The site poses a mixed chemical problem: greasy aromatic surface lies close to histidines and to side chains of both charges, so a binder has to cover the first without mishandling the rest. The target is a calcineurin-like phosphoesterase domain-containing protein from Roseobacteraceae, and the binder is a nanobody. Every structure and every binding outcome described here is computed, not measured.

The target sequence is MKTWLIGCAHFGHWGIYKFTRDNGERLRPYADNPEDGDAYLMQRWQETIAPDDKVYVMGDVCISKKSLQLLEGLNGRLTLIKGNHDRFKLRDYLPYFDDILAEKEVAGCILSHRPIHPGSLPRHCFGNIHAHTHDRFVMMETAHGSVRDPRYFNTCVEVCDFRPVLLQTATNELARLNPKPPEKD

The starting nanobody sequence is EVQLVESGGGLVQPGGSLRLSCTTSTSNSFINSMGWYRQAPGKQRELVASILFEGSPNYADSMKGRFTISRDNARNTVFLEMNNLTTEDTAVYYCNAEVENRDLEEEEYWGQGTQVTVSS

Modelled complex:
């Protein structure tokens, strides 16, 4: 049994197939519409996640209400980390999710849909596993310019090869980049 | 920026026809719906017709059978074919677009309006 992360699937969303990155490339280059694009992501979900695996769905999962039905056949035991576009009534999600959370601490990291402001990051966590920003990353300023903030791991499909990511991959990366002193010291 | 440019208005005799068009320009945005509203002197602005990206039209009850809305998604252009016009169709016709930006924020945009006058 494995634990997976997948952010911003945007099932049932037309606009996501028309948007572009800053360099002009399409945000979702594999399809022109949600009928084809949802099928593509669902296939990658089913190829990656086994039926008994756990999945943290990092929010903004279904943009149209009809697309909620797509969740019924997907592999895994699903927990929703609620995003700003998961705007249907909570009861509409309950047939598909074991739990619905705003945030979750797991393996020394905090999961949330939006990146948490640096001043609000729990001091005991290695970092923040998030979605929302699609192809963009949380940046920090250094003496040598603007660089990716190592305390943040972006789970959006746009930066994860359009497939789920192992939780352990994300938590190991954050722990490696942001080591903490031992608790007793 | 979102900009809407209307054309095709003018003076026509009763029983005549006109074709309105409206082109919407956007940058990294998605136009969910486009449509036409009208406002006659002394009256409130009212929906004439709208059309979704996938082509599903919606007509006000009073317009059915005489007006046809269509959409060219490649050119971001909406058309209103108006047939069998009467003096009661005299109004300023406004193009409308519902636009979604990259951040999934939805806003309505309006054209400046084009005058349609049906007079003998």
């Amino acid at each position: 049994m494995k634990t997976w992360l997948i952010g911003c699937a945007h099932f049932g969303h037309w606009g996501i197939y028309k948007f572009t990155r800053d360099n002009g490339e399409r945000l979702r280059p594999y399809a022109d519409n949600p009928e084809d694009g949802d099928a593509y992501l669902m296939q990658r979900w089913q190829e990656t996640i086994a039926p008994d695996d756990k999945v943290y769905v990092m929010g903004d999962v279904c943009i149209s209400k009809k697309s909620l039905q797509l969740l019924e056949g997907l592999n895994g035991r699903l927990t929703l980390i609620k995003g700003n576009h998961d705007r249907f009534k909570l009861r509409d999600y309950l047939p598909y999710f074991d739990d619905i959370l705003a945030e979750k601490e797991v393996a020394g990291c905090i999961l949330s849909h939006r990146p948490i402001h640096p001043g609000s990051l729990p001091r005991h966590c290695f970092g923040n596993i998030h979605a929302h920003t699609h192809d963009r990353f949380v940046m920090m300023e250094t003496a040598h310019g603007s660089v990716r903030d190592p305390r943040y791991f972006n789970t959006c499909v746009e930066v994860c090869d359009f497939r789920p990511v192992l939780l352990q991959t994300a938590t190991n990366e954050l722990a490696r980049l942001n080591p903490k002193p031992p608790e007793k010291d | 920026e979102v900009q809407l440019v209307e054309s095709g208005g003018g003076l026509v005799q009763p029983g005549g026809s006109l074709r309105l068009s409206c082109t919407t320009s956007t940058s990294n945005s998605f136009i969910n719906s486009m449509g036409w509203y009208r406002q006659a002197p002394g009256k409130q602005r009212e929906l004439v017709a709208s059309i979704l990206f996938e082509g599903s039209p919606n007509y006000a009850d009073s317009m059915k059978g005489r007006f046809t809305i269509s959409r060219d998604n490649a050119r971001n252009t909406v058309f209103l074919e108006m047939n069998n016009l009467t003096t009661e169709d005299t109004a300023v016709y406004y193009c409308n677009a519902e636009v979604e930006n990259r951040d999934l924020e939805e806003e309505e945009y309006w054209g400046q309006g084009t005058q349609v006058t049906v007079s003998s």

Residues are numbered sequentially along each chain, so the nanobody numbers do not follow an antibody scheme. In the starting model, binder N28 and F30 in CDR1 meet the target around T20 and W14, with F30 also touching G15, K18 and F19. Binder F53 in CDR2 lies over W14 and K18. From CDR3, E100 hydrogen-bonds to H13, R102 forms a salt bridge with D135 while lying close to the like-charged R136, and L104 sits among H10, H13 and H85. Each mutant below is compared with the parent sequence, meaning the best design so far.

The first mutant carries F53→Y in CDR2. Binding after F53→Y is predicted to be stronger, and the change is carried forward. The parent phenylalanine rests against target W14 and K18, and the tyrosine covers the same two residues. Tyrosine keeps the aromatic ring and adds a hydroxyl, which may suit a partly exposed position beside a lysine, though the contacts themselves show no difference.

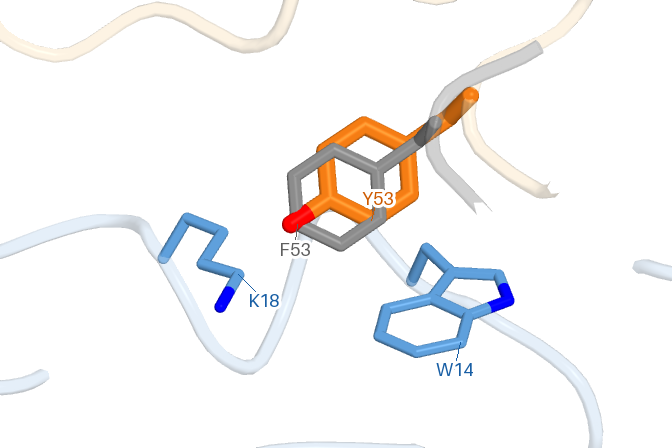
Close-up of F53→Y, with the old side chain in gray, the new one in orange and target residues W14 and K18 in blue. Here and below, any dashes link polar atoms that lie close in one sampled model; the discussion ignores those that don't recur across predictions.

The next mutant combines N28→H in CDR1 with Y53→D in CDR2. Following N28→H and Y53→D, this binder is predicted to bind the target far less tightly, and the parent sequence stands. In the parent, N28 hydrogen-bonds to T20, both to its backbone and to the residue's side, while Y53 covers W14 and K18. The mutant's placement is too uncertain to assign new contacts. Aspartate has no aromatic surface to offer W14, which may contribute, but the two changes cannot be separated.

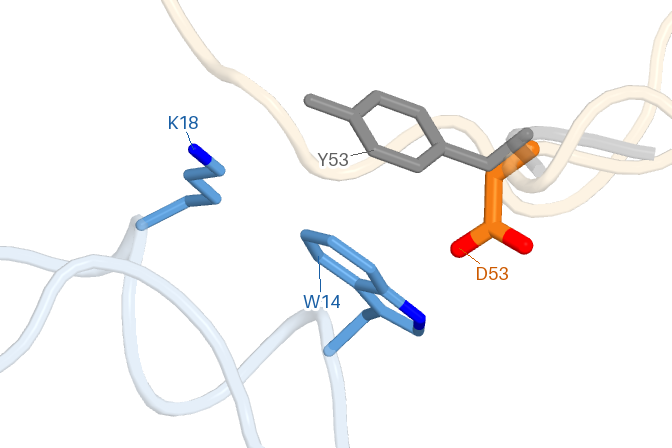
Close-up of Y53→D laid onto the earlier design's pose, with target residues W14 and K18.

Two neighboring CDR1 changes follow, S29→G and F30→I. Scoring S29→G with F30→I suggests much poorer binding to the target, so neither is kept. S29 has only a slight contact with F19 in the parent, whereas F30 spans W14, G15, K18 and F19. No reliable pose is available for the mutant. Isoleucine is greasy but lacks a flat ring, a plausible handicap beside W14 and F19; the glycine may also matter, and the pair leaves the blame unassigned.

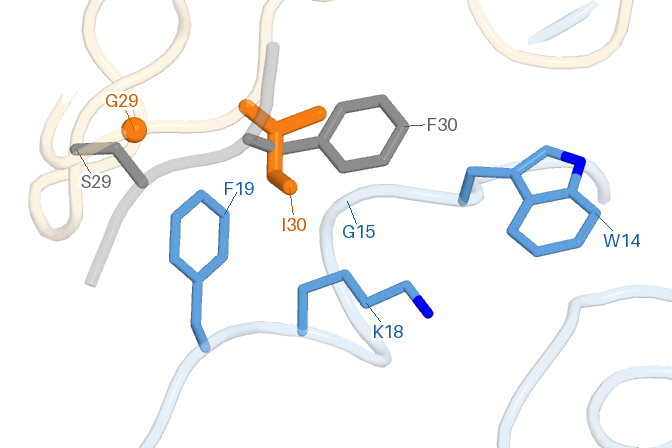
Close-up of F30→I and S29→G, with target residues W14, G15, K18 and F19.

In CDR3, the mutant L104→M is tested alone. The interaction made by the L104→M variant is predicted to gain strength over the parent sequence, and methionine is carried forward. The leucine touches H10, H13 and H85. The methionine gives up H10 but reaches H13, I16, F19 and H134, and the binder's backbone at this position hydrogen-bonds to H85. A longer, unbranched and flexible side chain probably fills this histidine-lined, greasy area more completely.

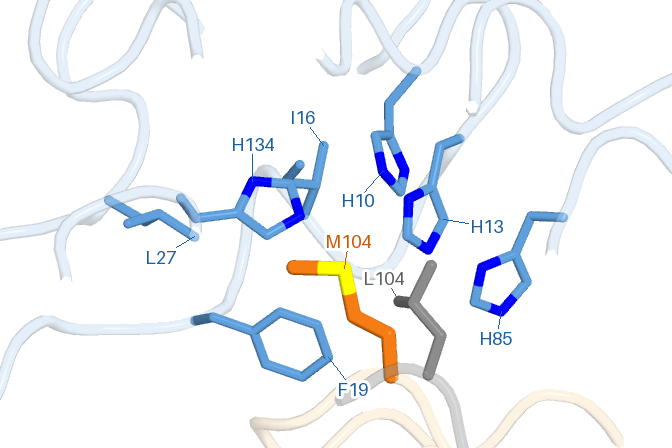
Close-up of L104→M, with target residues H10, H13, I16, F19, L27, H85 and H134.

The next mutant is R102→E, also in CDR3. The R102→E variant of the binder is predicted to engage the target far less strongly than the parent sequence does, and arginine stays. In the current parent, R102 lies against F19 and L27, hydrogen-bonds to the backbone of T20 and pairs with D135. Glutamate retains only a slight contact with F19, and N28 loses both of its hydrogen bonds to T20. Placing a negative charge near D135, where a positive one had been, is the likely problem.

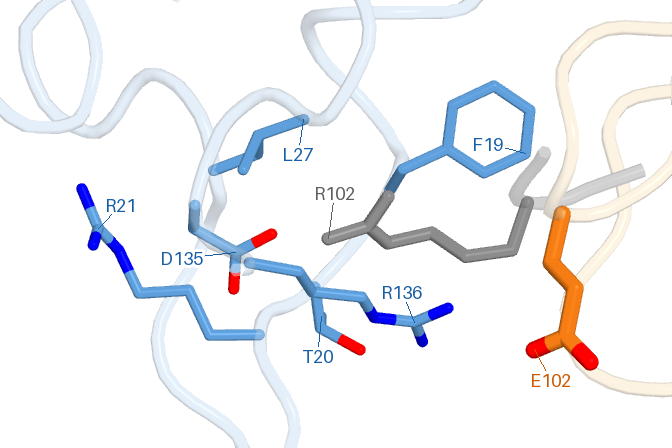
Close-up of R102→E, with target residues F19, T20, R21, L27, D135 and R136.

At the same position, R102→T replaces the charge with a small polar side chain. R102→T is evaluated for its effect on binding to the target, and the predicted call is strongly unfavorable; the parent sequence is unchanged. Threonine still rests against F19, but the contact with L27, the hydrogen bond to T20 and the salt bridge with D135 all disappear. It is probably too short, and it has no charge to offer D135.

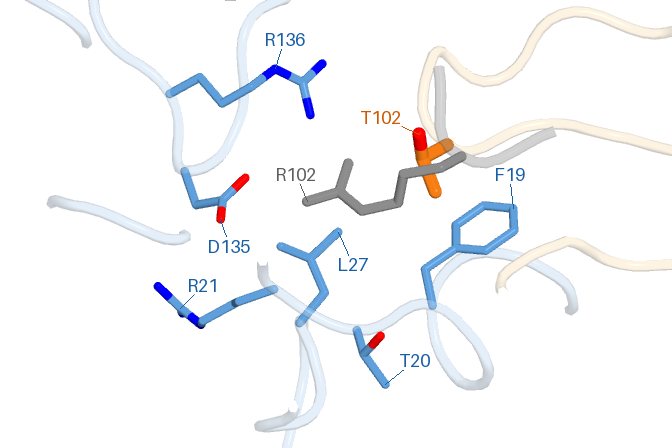
Close-up of R102→T, with target residues F19, T20, R21, L27, D135 and R136.

The next mutant pairs F30→M in CDR1 with E106→Y in CDR3. Binding after F30→M and E106→Y is predicted to be far weaker, and both original residues remain. M30 keeps W14, G15 and F19 but loses K18. At 106, the parent glutamate forms a salt bridge with target R87, which the tyrosine exchanges for contact with H85 and R87. Loss of the aromatic ring and loss of the charge pair are both reasonable suspects, and this mutant cannot tell them apart.

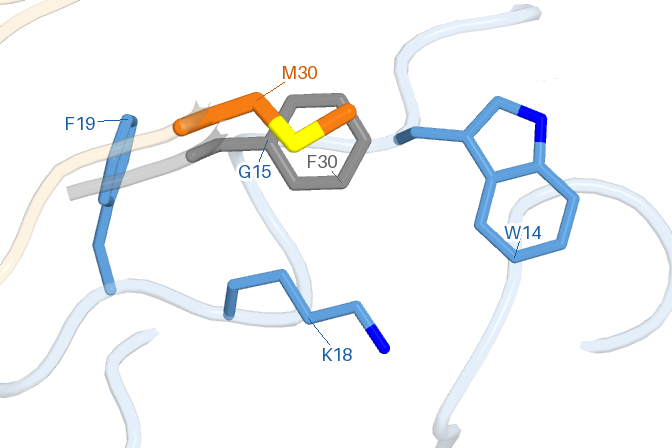
Close-up of F30→M, with target residues W14, G15, K18 and F19.

The mutant S56→K and E107→H alters CDR2 and CDR3 together. Following S56→K and E107→H, this binder is predicted to bind the target more tightly, and both changes join the parent sequence. Neither position has a steady target contact before or after, so the contacts do not explain the gain, nor do they show which change is responsible.

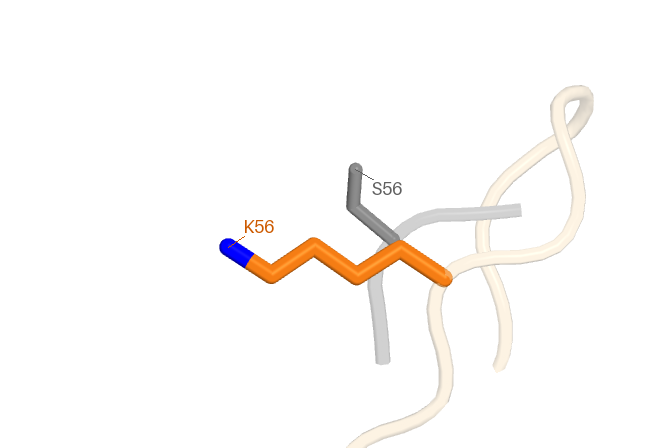
Close-up of S56→K, where no target residue is close enough to be drawn.

Position 53 returns with Y53→Q. Scoring Y53→Q suggests poorer binding to the target, and tyrosine stays. In the updated parent, Y53 lies against W14 alone; glutamine only grazes it. A polar, non-aromatic side chain is probably a weak partner for the tryptophan.

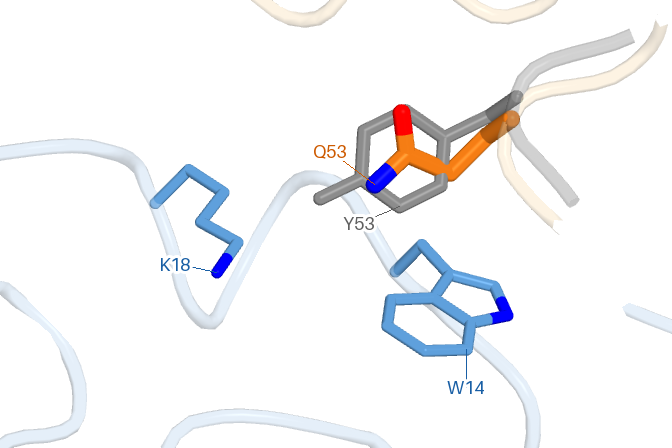
Close-up of Y53→Q, with target residues W14 and K18.

The mutant E100→K reverses a charge in CDR3. The interaction made by the E100→K variant is predicted to lose a great deal of strength against the parent sequence, which is retained. E100 hydrogen-bonds to H13 and rests against H13 and F19; the lysine has only marginal contact with F19. Nearby, M104 shifts, giving up I16, F19 and H134 for I63 and H85, while R102 moves against R136. A positive charge is likely a poor substitute beside a histidine.

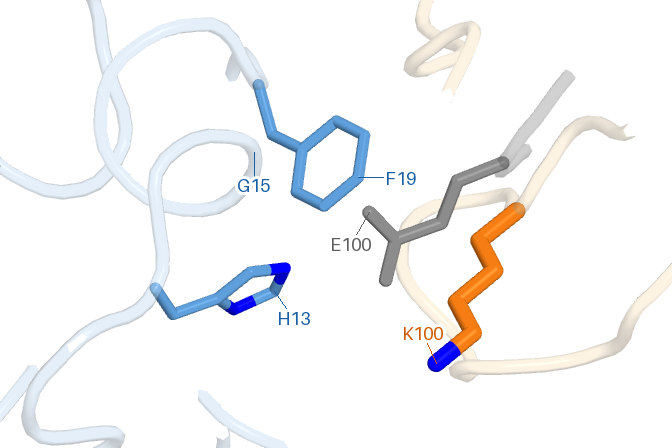
Close-up of E100→K, with target residues H13, G15 and F19.

R102→H puts a ring at the arginine position. The R102→H variant of the binder is predicted to engage the target less strongly than the parent sequence does, and it is not adopted. Histidine keeps F19 and the hydrogen bond to the T20 backbone but loses L27 and the salt bridge with D135, and M104 loses H13. The shorter side chain probably cannot cover as much of this patch.

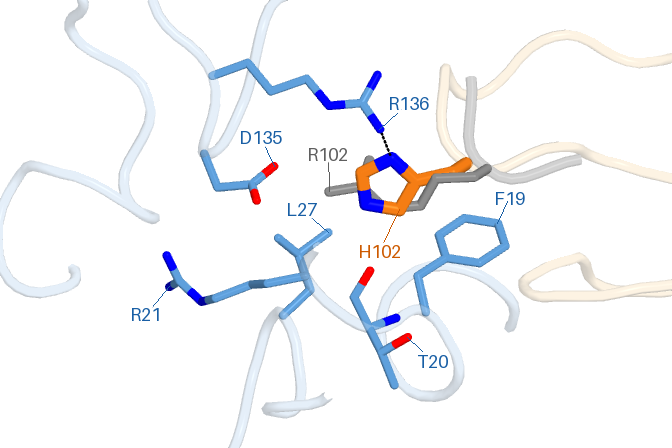
Close-up of R102→H, with target residues F19, T20, R21, L27, D135 and R136.

The next mutant combines N28→S with Y53→E. N28→S with Y53→E is evaluated for its effect on binding to the target, and the predicted call is strongly unfavorable, leaving the parent as it was. S28 has no steady target contact, so both hydrogen bonds to T20 are gone, and E53 has only a slight touch on W14. Losing polar contact on one side and aromatic cover on the other may both contribute.

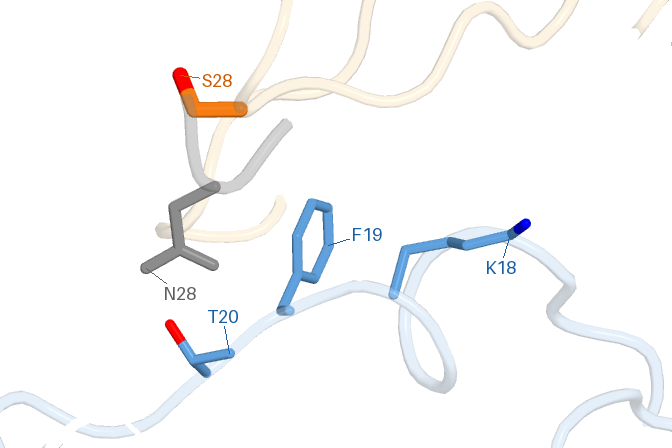
Close-up of N28→S, with target residues K18, F19 and T20.

N28→S is then examined alone. Binding after N28→S is predicted to be weaker, and asparagine is retained. Serine loses both hydrogen bonds to T20 and has only a faint contact with F19; M104 also loses H13. Serine is likely too short to replace asparagine here. The drop is smaller than for the pair, which suggests that Y53→E adds a cost of its own.

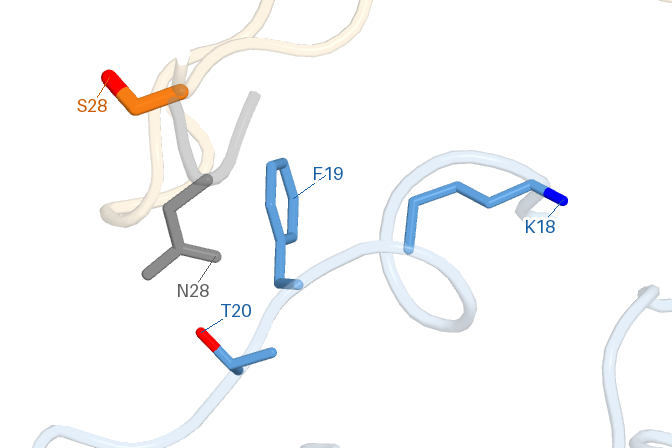
Close-up of N28→S alone, with target residues K18, F19 and T20.

Y53→F restores the starting residue within the updated parent. Following Y53→F, this binder is predicted to bind the target about as tightly as the parent sequence, so tyrosine is kept. Phenylalanine covers W14 and also K18, where the tyrosine covers W14 alone. The shared aromatic ring probably matters most, and any benefit from the hydroxyl appears to depend on the surrounding sequence.

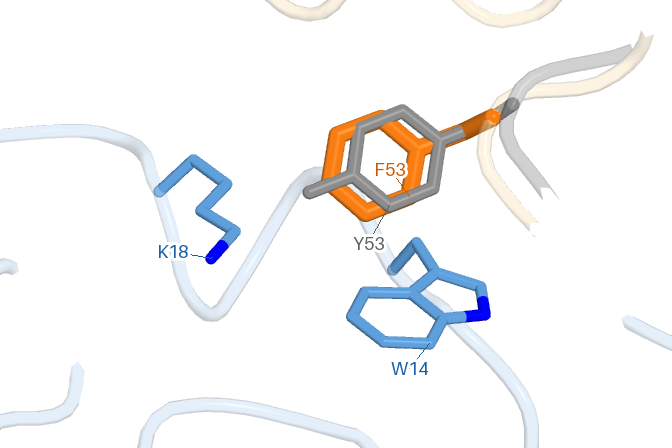
Close-up of Y53→F, with target residues W14 and K18.

R102→Y tests a larger aromatic side chain. Scoring R102→Y suggests roughly unchanged binding to the target, and arginine remains in the parent. Tyrosine gives up the salt bridge and the T20 backbone hydrogen bond, but it contacts F19, T20, L27, D135 and R136 and hydrogen-bonds to D135. Broad aromatic contact with a polar group probably compensates for the lost charge, even though M104 loses H13.

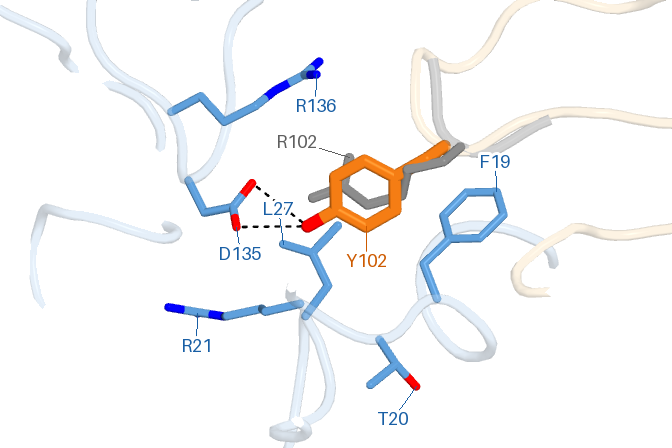
Close-up of R102→Y, with target residues F19, T20, R21, L27, D135 and R136.

E100→G removes the side chain at position 100. The interaction made by the E100→G variant is predicted to lose strength against the parent sequence, so glutamate stays. The hydrogen bond to H13 vanishes, contact with F19 becomes slight, and M104 loses H13, while E106 gains a hydrogen bond to H85. Glycine has no side chain with which to hold H13; the drop is nevertheless smaller than with lysine.

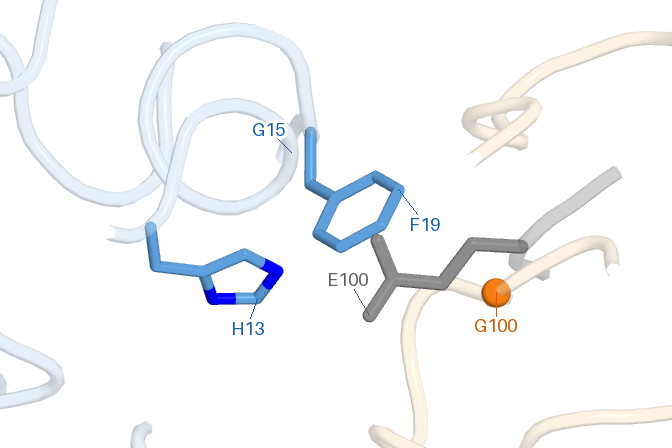
Close-up of E100→G, with target residues H13, G15 and F19.

The next mutant joins E54→V in CDR2 with R102→V in CDR3. The E54→V and R102→V variant of the binder is predicted to engage the target less strongly than the parent sequence does, and neither change is kept. V54 rests more firmly against W14 than E54 did, but V102 retains only F19, and E100 no longer lies against H13. Valine's small, uncharged side chain at 102 probably outweighs any help from V54, though the pair does not prove it.

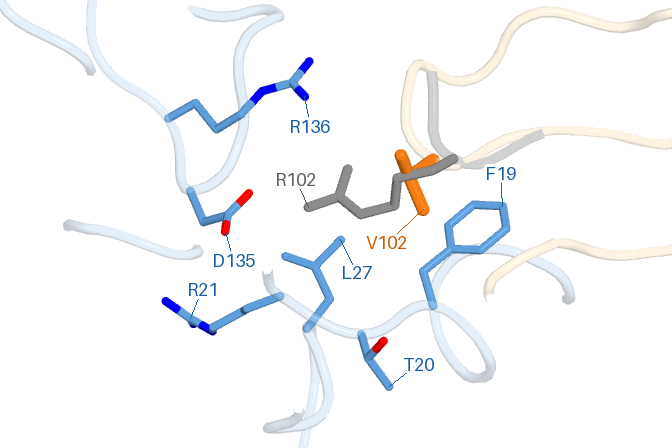
Close-up of R102→V, with target residues F19, T20, R21, L27, D135 and R136.

R102→E appears again, now in the parent that carries K56 and H107. R102→E is evaluated for its effect on binding to the target, and the predicted call is again unfavorable, though less severely than before; arginine remains. E102 has only a slight contact with F19, and N28 loses its hydrogen bond to the T20 backbone, while Y53 gains K18. The negative charge near D135 remains the likely difficulty.

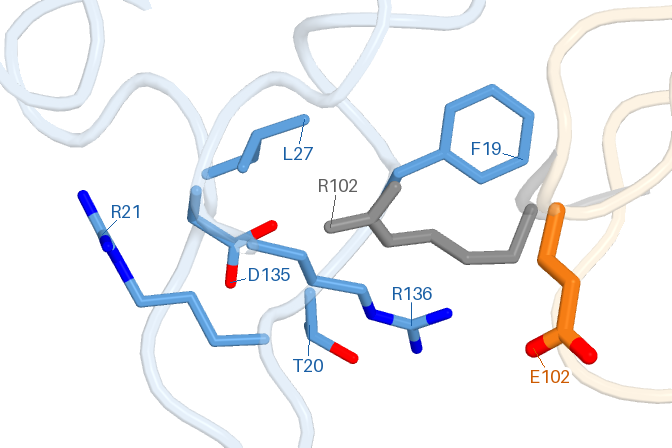
Close-up of R102→E in the later parent, with target residues F19, T20, R21, L27, D135 and R136.

The best design overall carries F53→Y, L104→M, S56→K and E107→H, and it is predicted to bind far better than the starting nanobody, with moderate confidence in its modelled interface. Its sequence is EVQLVESGGGLVQPGGSLRLSCTTSTSNSFINSMGWYRQAPGKQRELVASILYEGKPNYADSMKGRFTISRDNARNTVFLEMNNLTTEDTAVYYCNAEVENRDMEEHEYWGQGTQVTVSS

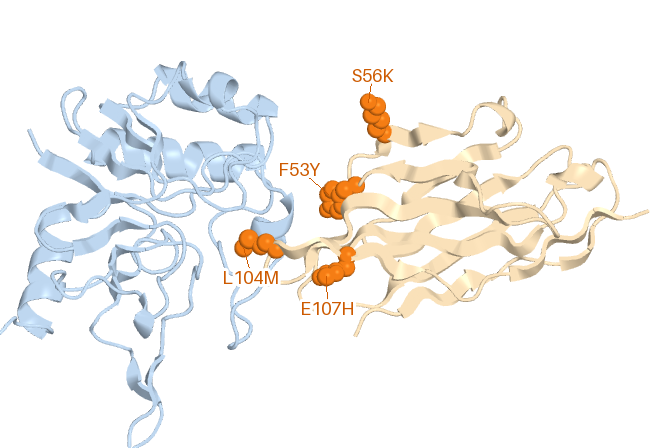
The whole final complex, with the target in pale blue, the binder in pale orange and the side chains that differ from the start as orange spheres.

The predictions favor a binder that matches each part of this surface separately. Position 53 wants an aromatic ring over W14: tyrosine and phenylalanine are close to interchangeable, glutamine is poorer, and acidic residues appear only in failing pairs. Position 30 probably wants phenylalanine, although both replacements were tested alongside another change. Position 28 favors asparagine, whose hydrogen bonds to T20 serine does not reproduce. Position 100 favors glutamate facing H13; removing the side chain costs binding, and lysine costs more. Position 102 needs reach across F19 and L27 together with a link to D135, which arginine and tyrosine both supply; glutamate and short side chains are best avoided. Position 104 favors methionine over leucine among the histidines and nearby greasy residues. E106 and D103 form modelled salt bridges with R87 and R136, but 106 was changed only in a pair and 103 never, so their value is unproven. The gain from K56 and H107 is worth keeping as a pair, without a contact-based reason for it.